# Side chain by side chain across a nanobody interface

The target is a winged helix-turn-helix transcriptional regulator from Micrococcaceae.

Target sequence: MHMLEVLEVAAEPTRKRLVQLLGSGERTVTELARHFPVSRSAISQHLLLLIEAGLLDARKDGRQRYYSLTRAGIARLKKETESFWNTELDLLAAEASQLAAGGQPTASPMAHPGEQP

Starting nanobody, numbered sequentially along its chain: QWQLVESGGGLVQAGGSLRLSCTASGRPLRYLLVGWYRQTAGNEREWVAYIDSDGDTDYADSVKGRFTISRDNAKNTVYLQMNSLKPEDTAVYYCAAALDFGDGKPAPDEYDSWGQGTPVTVSS

Predicted starting complex, target first:
Amino acid sequence: MHMLEVLEVAAEPTRKRLVQLLGSGERTVTELARHFPVSRSAISQHLLLLIEAGLLDARKDGRQRYYSLTRAGIARLKKETESFWNTELDLLAAEASQLAAGGQPTASPMAHPGEQP
Amino acid sequence: QWQLVESGGGLVQAGGSLRLSCTASGRPLRYLLVGWYRQTAGNEREWVAYIDSDGDTDYADSVKGRFTISRDNAKNTVYLQMNSLKPEDTAVYYCAAALDFGDGKPAPDEYDSWGQGTPVTVSS
Repeated sequence: MHMLEVLEVAAEPTRKRLVQLLGSGERTVTELARHFPVSRSAISQHLLLLIEAGLLDARKDGRQRYYSLTRAGIARLKKETESFWNTELDLLAAEASQLAAGGQPTASPMAHPGEQP
Repeated sequence: QWQLVESGGGLVQAGGSLRLSCTASGRPLRYLLVGWYRQTAGNEREWVAYIDSDGDTDYADSVKGRFTISRDNAKNTVYLQMNSLKPEDTAVYYCAAALDFGDGKPAPDEYDSWGQGTPVTVSS
């Protein structure tokens, strides 16, 4: 089984645009596909990746299937984004310490202020 | 990468029954619509039935009342139960899967994967 982080999945340009379009409410594949110069089938492959990452869900209403962002998926995306930036800040601080000391880079792996409980 | 594999075909007398299976590997079927098609020599594939990701079904008129499609997402498998078989049901049966768009049977080019086919022969 291939497990992708939500941030990684959502960063691809097409999938990022799909997430943006769904920010204003649920939509069908046909509605989403109108915003792209590709087939409905091509868009559906991106939607499947977003669904598998937990960022989208679907509901059926009569003969229509509507896709929407999940609260849990958005929360995970926010958490992953915050974690990524906290890690980058720790690496920059370690590099600054190394440059100031003339020493070797810190090997400290896990101490950063943005780590979630 | 991911595949559909049909099984359960064979030779049966008219009036008999067979149960076909379509099992996926490499991707879960729970978000997918699965269709069954059949093909005789020299003809295009004919739609038989589909089951959508919520379990709703539809059937070709020629098989209504005789065939039943079902899904078992835990086993990643879709079944086609074929009862009261007739010689005209003789064909190679294929399963196919696509993302469930919600607007019914996909167009033929909208299926993401097709199985290899399982032959069914109904003798008179």

All structures and binding effects here are computed predictions, with no experimental measurements involved.

## The CDR3 loop

Round 1: What does F101D do in the nanobody's CDR3?

Prediction: The calculation disfavors it, so the starting design remains the incumbent, the best design so far. Phe101 rests against the target's Val29, Arg40 and Ser44. Aspartate replaces that broad ring with a small charged group. Lost packing may be the cost, but the mutant cannot be placed reliably on the target.

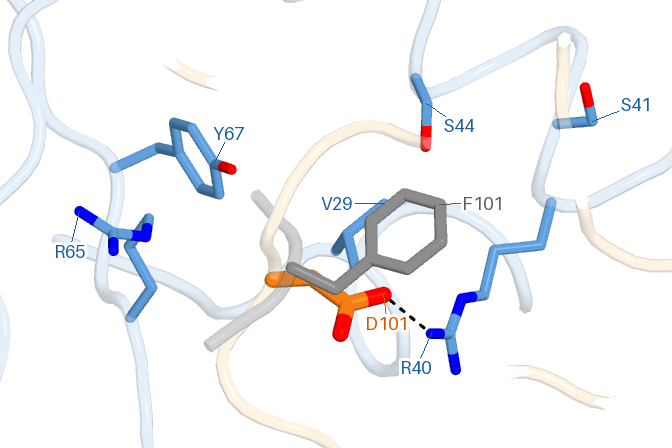
F101D near target Val29, Arg40 and Ser44, with the old side chain gray, the new one orange and target residues blue. These views use one predicted model apiece and draw its polar contacts as dashes; some don't hold up in repeat predictions, and the text doesn't count them.

Round 2: How does D103G fare, two residues along?

Prediction: It is disfavored. Asp103 forms a salt bridge with the target's Arg40, while glycine has no charge and loosens the backbone. Either change could matter, as no dependable model of the new complex emerges.

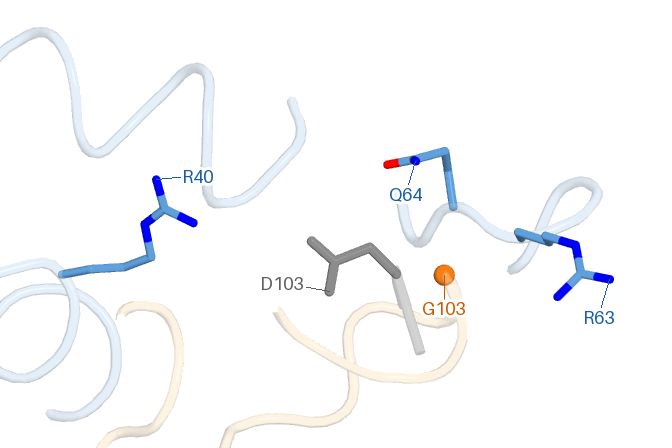
D103G with target Arg40, Arg63 and Gln64.

## CDR1 and CDR2

Round 3: What happens with L32K in CDR1?

Prediction: The incumbent is favored over it. Leu32 only grazes the target's Leu48. A charge beside that greasy helix residue is plausibly unwelcome, though where the lysine would sit is uncertain.

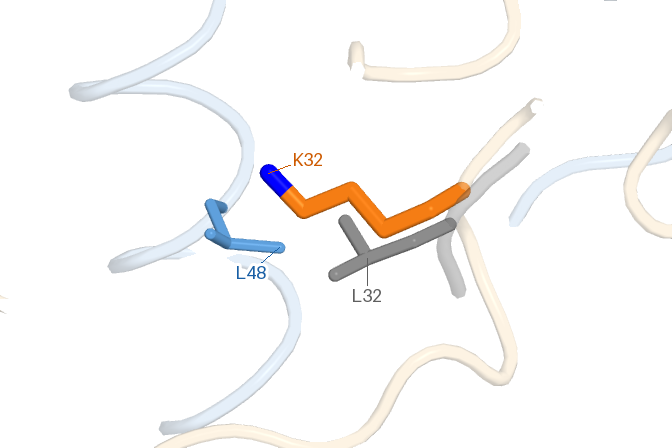
L32K beside target Leu48.

Round 4: And D54E in CDR2?

Prediction: This mutation is disfavored. Asp54 pairs with Arg65 on a target strand. Glutamate keeps the charge but adds a carbon, so reach may matter, although the mutant's binding geometry is too doubtful to tell.

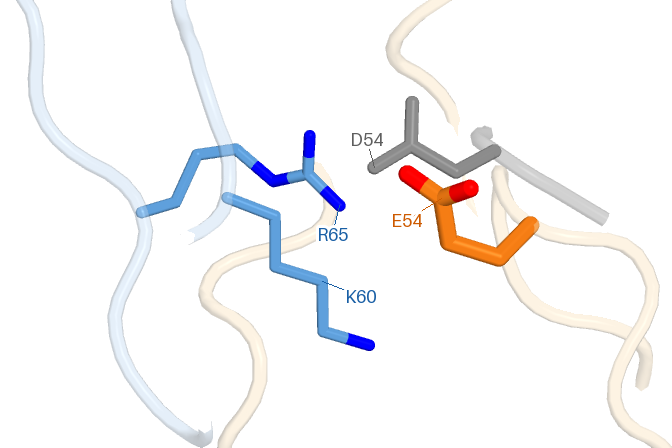
D54E with target Lys60 and Arg65.

## Where CDR3 meets the helix

Round 5: What comes of L99I?

Prediction: The calculation strongly disfavors it. Leu99 nestles against the target's Ser44 and Leu47. Isoleucine is similarly hydrophobic but branches closer to the backbone, which suggests a shape requirement. No trustworthy structure is available to check that idea.

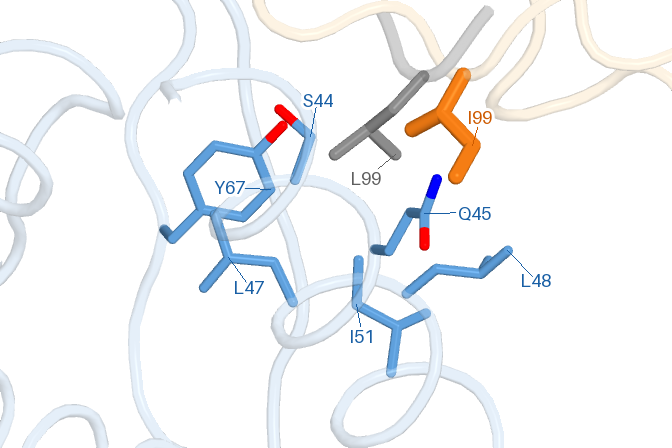
L99I among target Ser44, Leu47, Ile51 and Tyr67.

Round 6: What about D112F, near the end of CDR3?

Prediction: It is favored and becomes the incumbent. Asp112 makes only glancing contact with the target's Ser41 and Gln45, whereas Phe112 packs against its Leu48. Covering that hydrophobic side chain probably helps. Elsewhere, nanobody Arg27 gains packing with target Glu52, and nanobody Asp109 gains a backbone hydrogen bond with target Ser41.

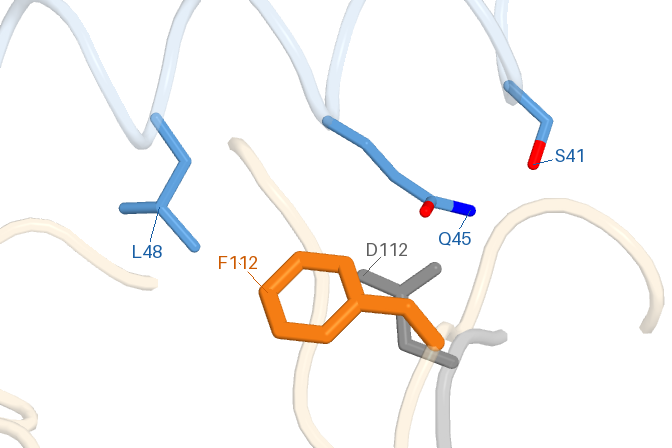
D112F with target Ser41, Gln45 and Leu48.

## Around the target's strands

Round 7: How does D56N in CDR2 compare?

Prediction: The calculation disfavors the swap. Asp56 makes a salt bridge with the target's Lys60, which Asn56 scarcely contacts. The two side chains are nearly the same size, so charge is the likely difference.

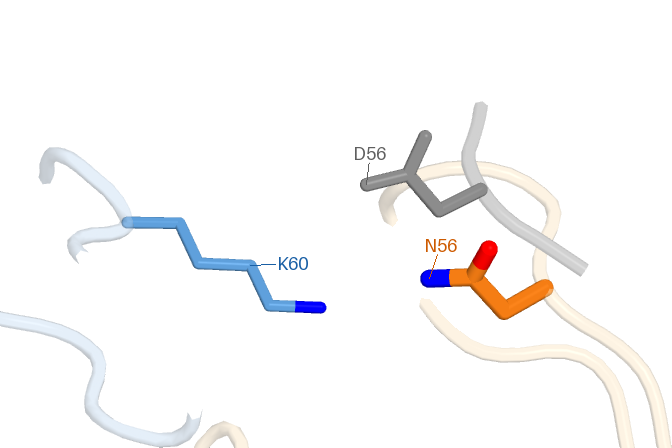
D56N beside target Lys60.

Round 8: What does F101Y do in CDR3?

Prediction: The result is about even, and Phe101 stays. Tyrosine keeps the packing against target Val29 and Arg40, hydrogen-bonds to Ser44 and pairs its backbone with that of Arg65. Nanobody Asp109 loses its bond with target Ser41, so gains and losses may cancel.

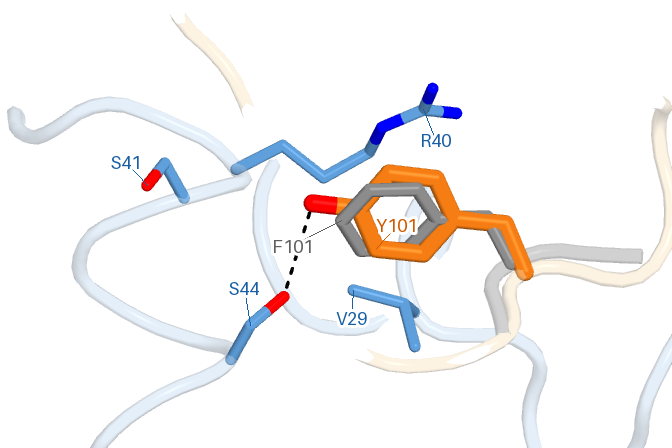
F101Y with target Val29, Arg40 and Ser44.

Round 9: How does CDR2 respond to S53P?

Prediction: Proline is favored, making D112F/S53P the incumbent. Ser53 hydrogen-bonds to the target's Arg65, while Pro53 lies against the same residue. Arginine offers a long surface for packing, and proline's rigid ring may also steady the loop between the nanobody's Asp52 and Asp54, both of which form salt bridges.

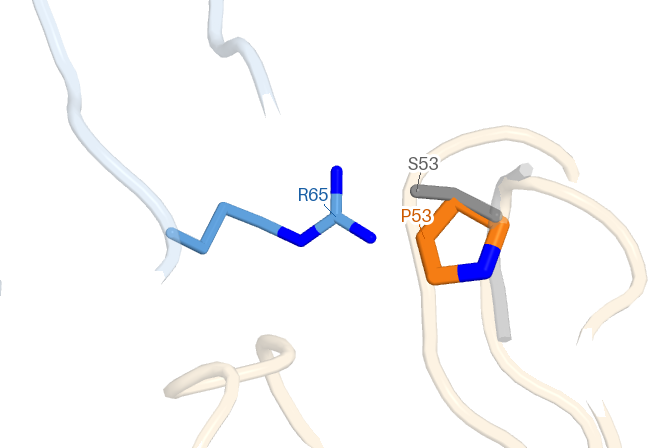
S53P beside target Arg65.

## Facing the target's Glu52 and Arg40

Round 10: What follows from R27F in CDR1?

Prediction: It is disfavored. Arg27 both packs and forms a salt bridge with the target's Glu52, whereas Phe27 merely brushes Glu52 and Leu48. Nanobody Pro28 picks up contact with Glu52, but Phe112 loses its contact with target Ser44. The ring seems to return little for what is given up.

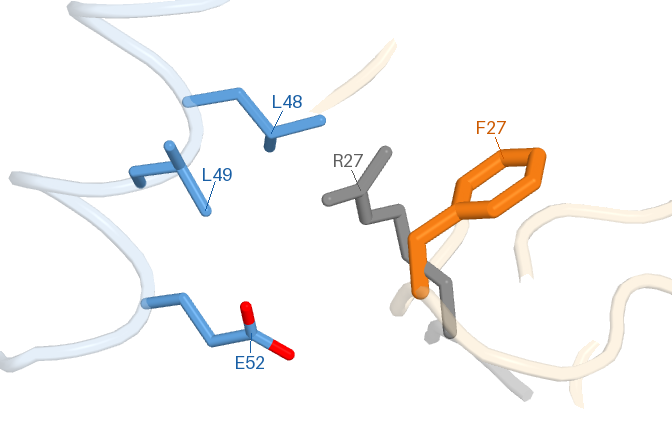
R27F near target Leu48, Leu49 and Glu52.

Round 11: What does F101D do in the D112F/S53P background?

Prediction: Here the calculation favors it, and it joins the incumbent. The ring's packing against target Val29, Arg40 and Ser44 gives way to a polar network. Asp101 hydrogen-bonds to the target backbone at Val29 and Thr30 and to the Thr30 side chain, forms a salt bridge with Arg40, and pairs backbone to backbone with Arg65.

Other nanobody residues adjust. Tyr31 gains packing with target Leu48, and Leu99 gains packing with Val29 plus a backbone hydrogen bond with Arg40. Meanwhile Asp103 loses its bridge to target Arg40, Asp109 its bond with Ser41, and Phe112 its contact with Ser44.

The same mutation is disfavored in round 1. Perhaps D112F/S53P settles the interface enough for aspartate to find its partners, though neither mutation can be credited alone.

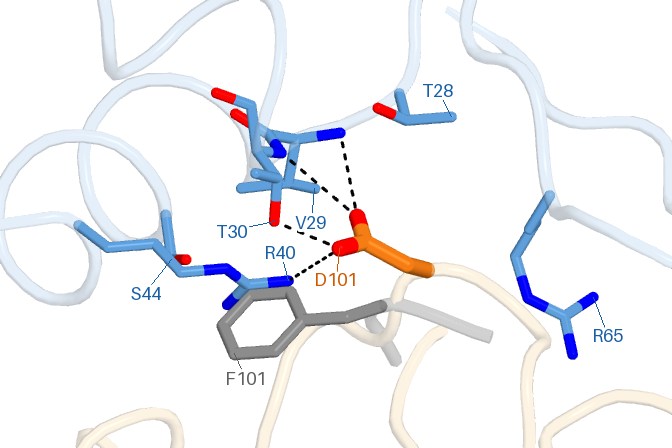
F101D with target Val29, Thr30, Arg40 and Arg65.

Round 12: Back in CDR1, how does R27I fare?

Prediction: It is roughly neutral, so Arg27 stays. The salt bridge and packing with target Glu52 disappear, and Ile27 hardly reaches target Leu48. Trp2 in the nanobody framework gains contact with target Gln45, which may compensate. The bridge looks dispensable here, so its loss may not fully explain R27F.

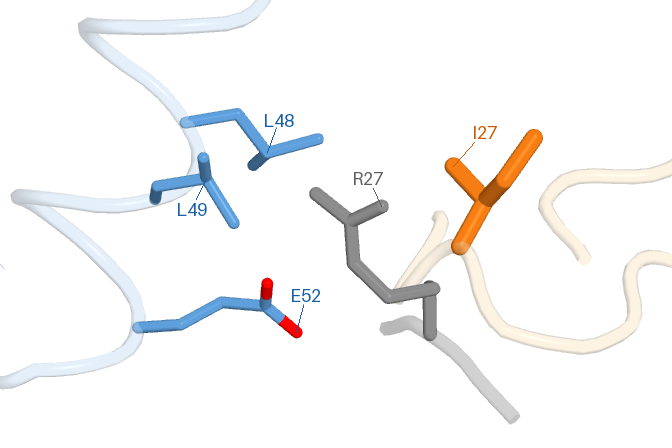
R27I near target Leu48, Leu49 and Glu52.

## Along CDR3 and CDR1

Round 13: What is the effect of G102F in CDR3?

Prediction: The calculation disfavors it. Gly102 skims the target's Lys60, Arg63, Gln64 and Arg65, and Phe102 packs against Gln64. Nanobody Asp101 and Asp103 gain contacts with target Val29 and Arg63 respectively, while Phe112 loses contact with target Ser41. These contacts do not explain the result, but the loop may need glycine's backbone freedom.

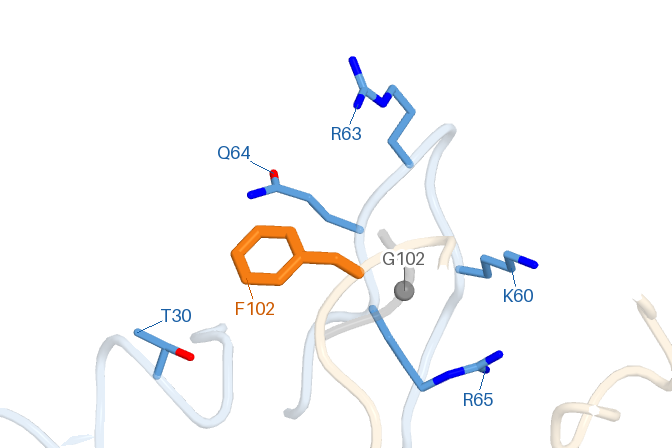
G102F among target Lys60, Arg63, Gln64 and Arg65.

Round 14: Where does P28E in CDR1 land?

Prediction: About level with the incumbent, which is kept. Pro28 leans on the target's Glu52, whereas Glu28 has little contact with that like-charged residue. Nanobody Phe112 regains packing with target Ser44, possibly offsetting the loss.

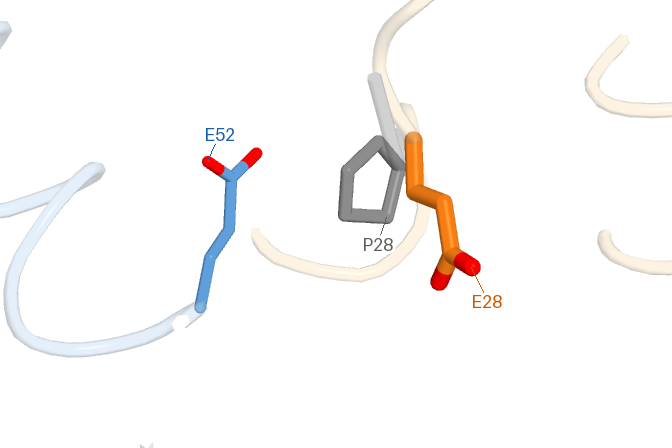
P28E beside target Glu52.

Round 15: What about D109L in CDR3?

Prediction: Neither version is clearly favored, and Asp109 remains. Both side chains have only marginal contact with the target's Ser41, which probably explains why trading a charge for a hydrocarbon matters so little.

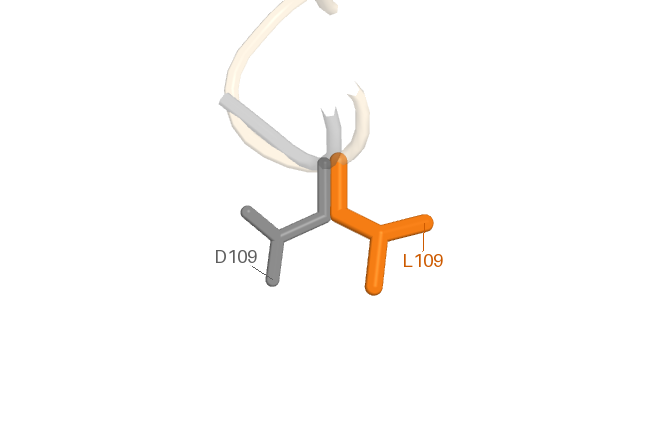
A close-up of D109L in the nanobody.

Round 16: How does D101L compare in the same loop?

Prediction: It is disfavored by a wide margin. Leu101 packs against target Val29 and keeps the backbone bond with Arg65, but loses the hydrogen bonds to Val29 and Thr30 and the bridge to Arg40. Nanobody Leu99 also loses its packing with target Val29 and Ile51 and its bond with Arg40. Leucine apparently replaces neither aspartate's network nor, perhaps, the broad face of an aromatic ring.

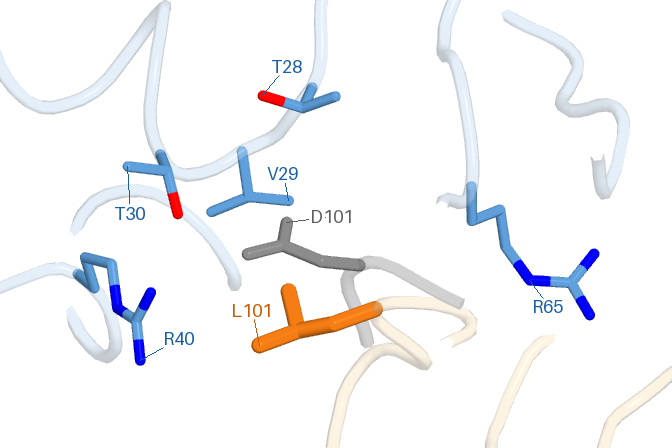
D101L with target Val29, Thr30, Arg40 and Arg65.

## The whole interface

The best design of the series is S53P/F101D/D112F. The calculation strongly favors it over the start and models its interface with confidence.

Final sequence: QWQLVESGGGLVQAGGSLRLSCTASGRPLRYLLVGWYRQTAGNEREWVAYIDPDGDTDYADSVKGRFTISRDNAKNTVYLQMNSLKPEDTAVYYCAAALDDGDGKPAPDEYFSWGQGTPVTVSS

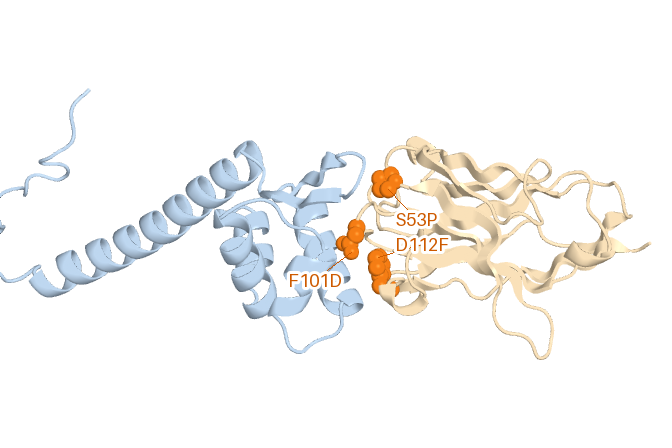
The final complex, with the target pale blue, the nanobody pale orange and side chains that differ from the start as orange spheres.

Against the target's helix around Leu47, Leu48 and Ile51, the predictions favor hydrophobic cover: leucine at nanobody position 99 and phenylalanine at 112, alongside Trp2, Tyr31 and Leu32. Opposite the target's Lys60 and Arg65 they favor acids, with Asp52, Asp54, Asp56 and Asp100 supplying salt bridges and Pro53 adding packing. With Pro53 and Phe112 present, position 101 does best as an aspartate reaching target Val29, Thr30 and Arg40.

R27I, P28E and D109L make little predicted difference. The calculations argue against isoleucine at 99 and leucine at 101 above all. They also disfavor lysine at 32, phenylalanine at 27 or 102, a longer acid at 54, a neutral amide at 56 and, at least in the starting design, glycine at 103.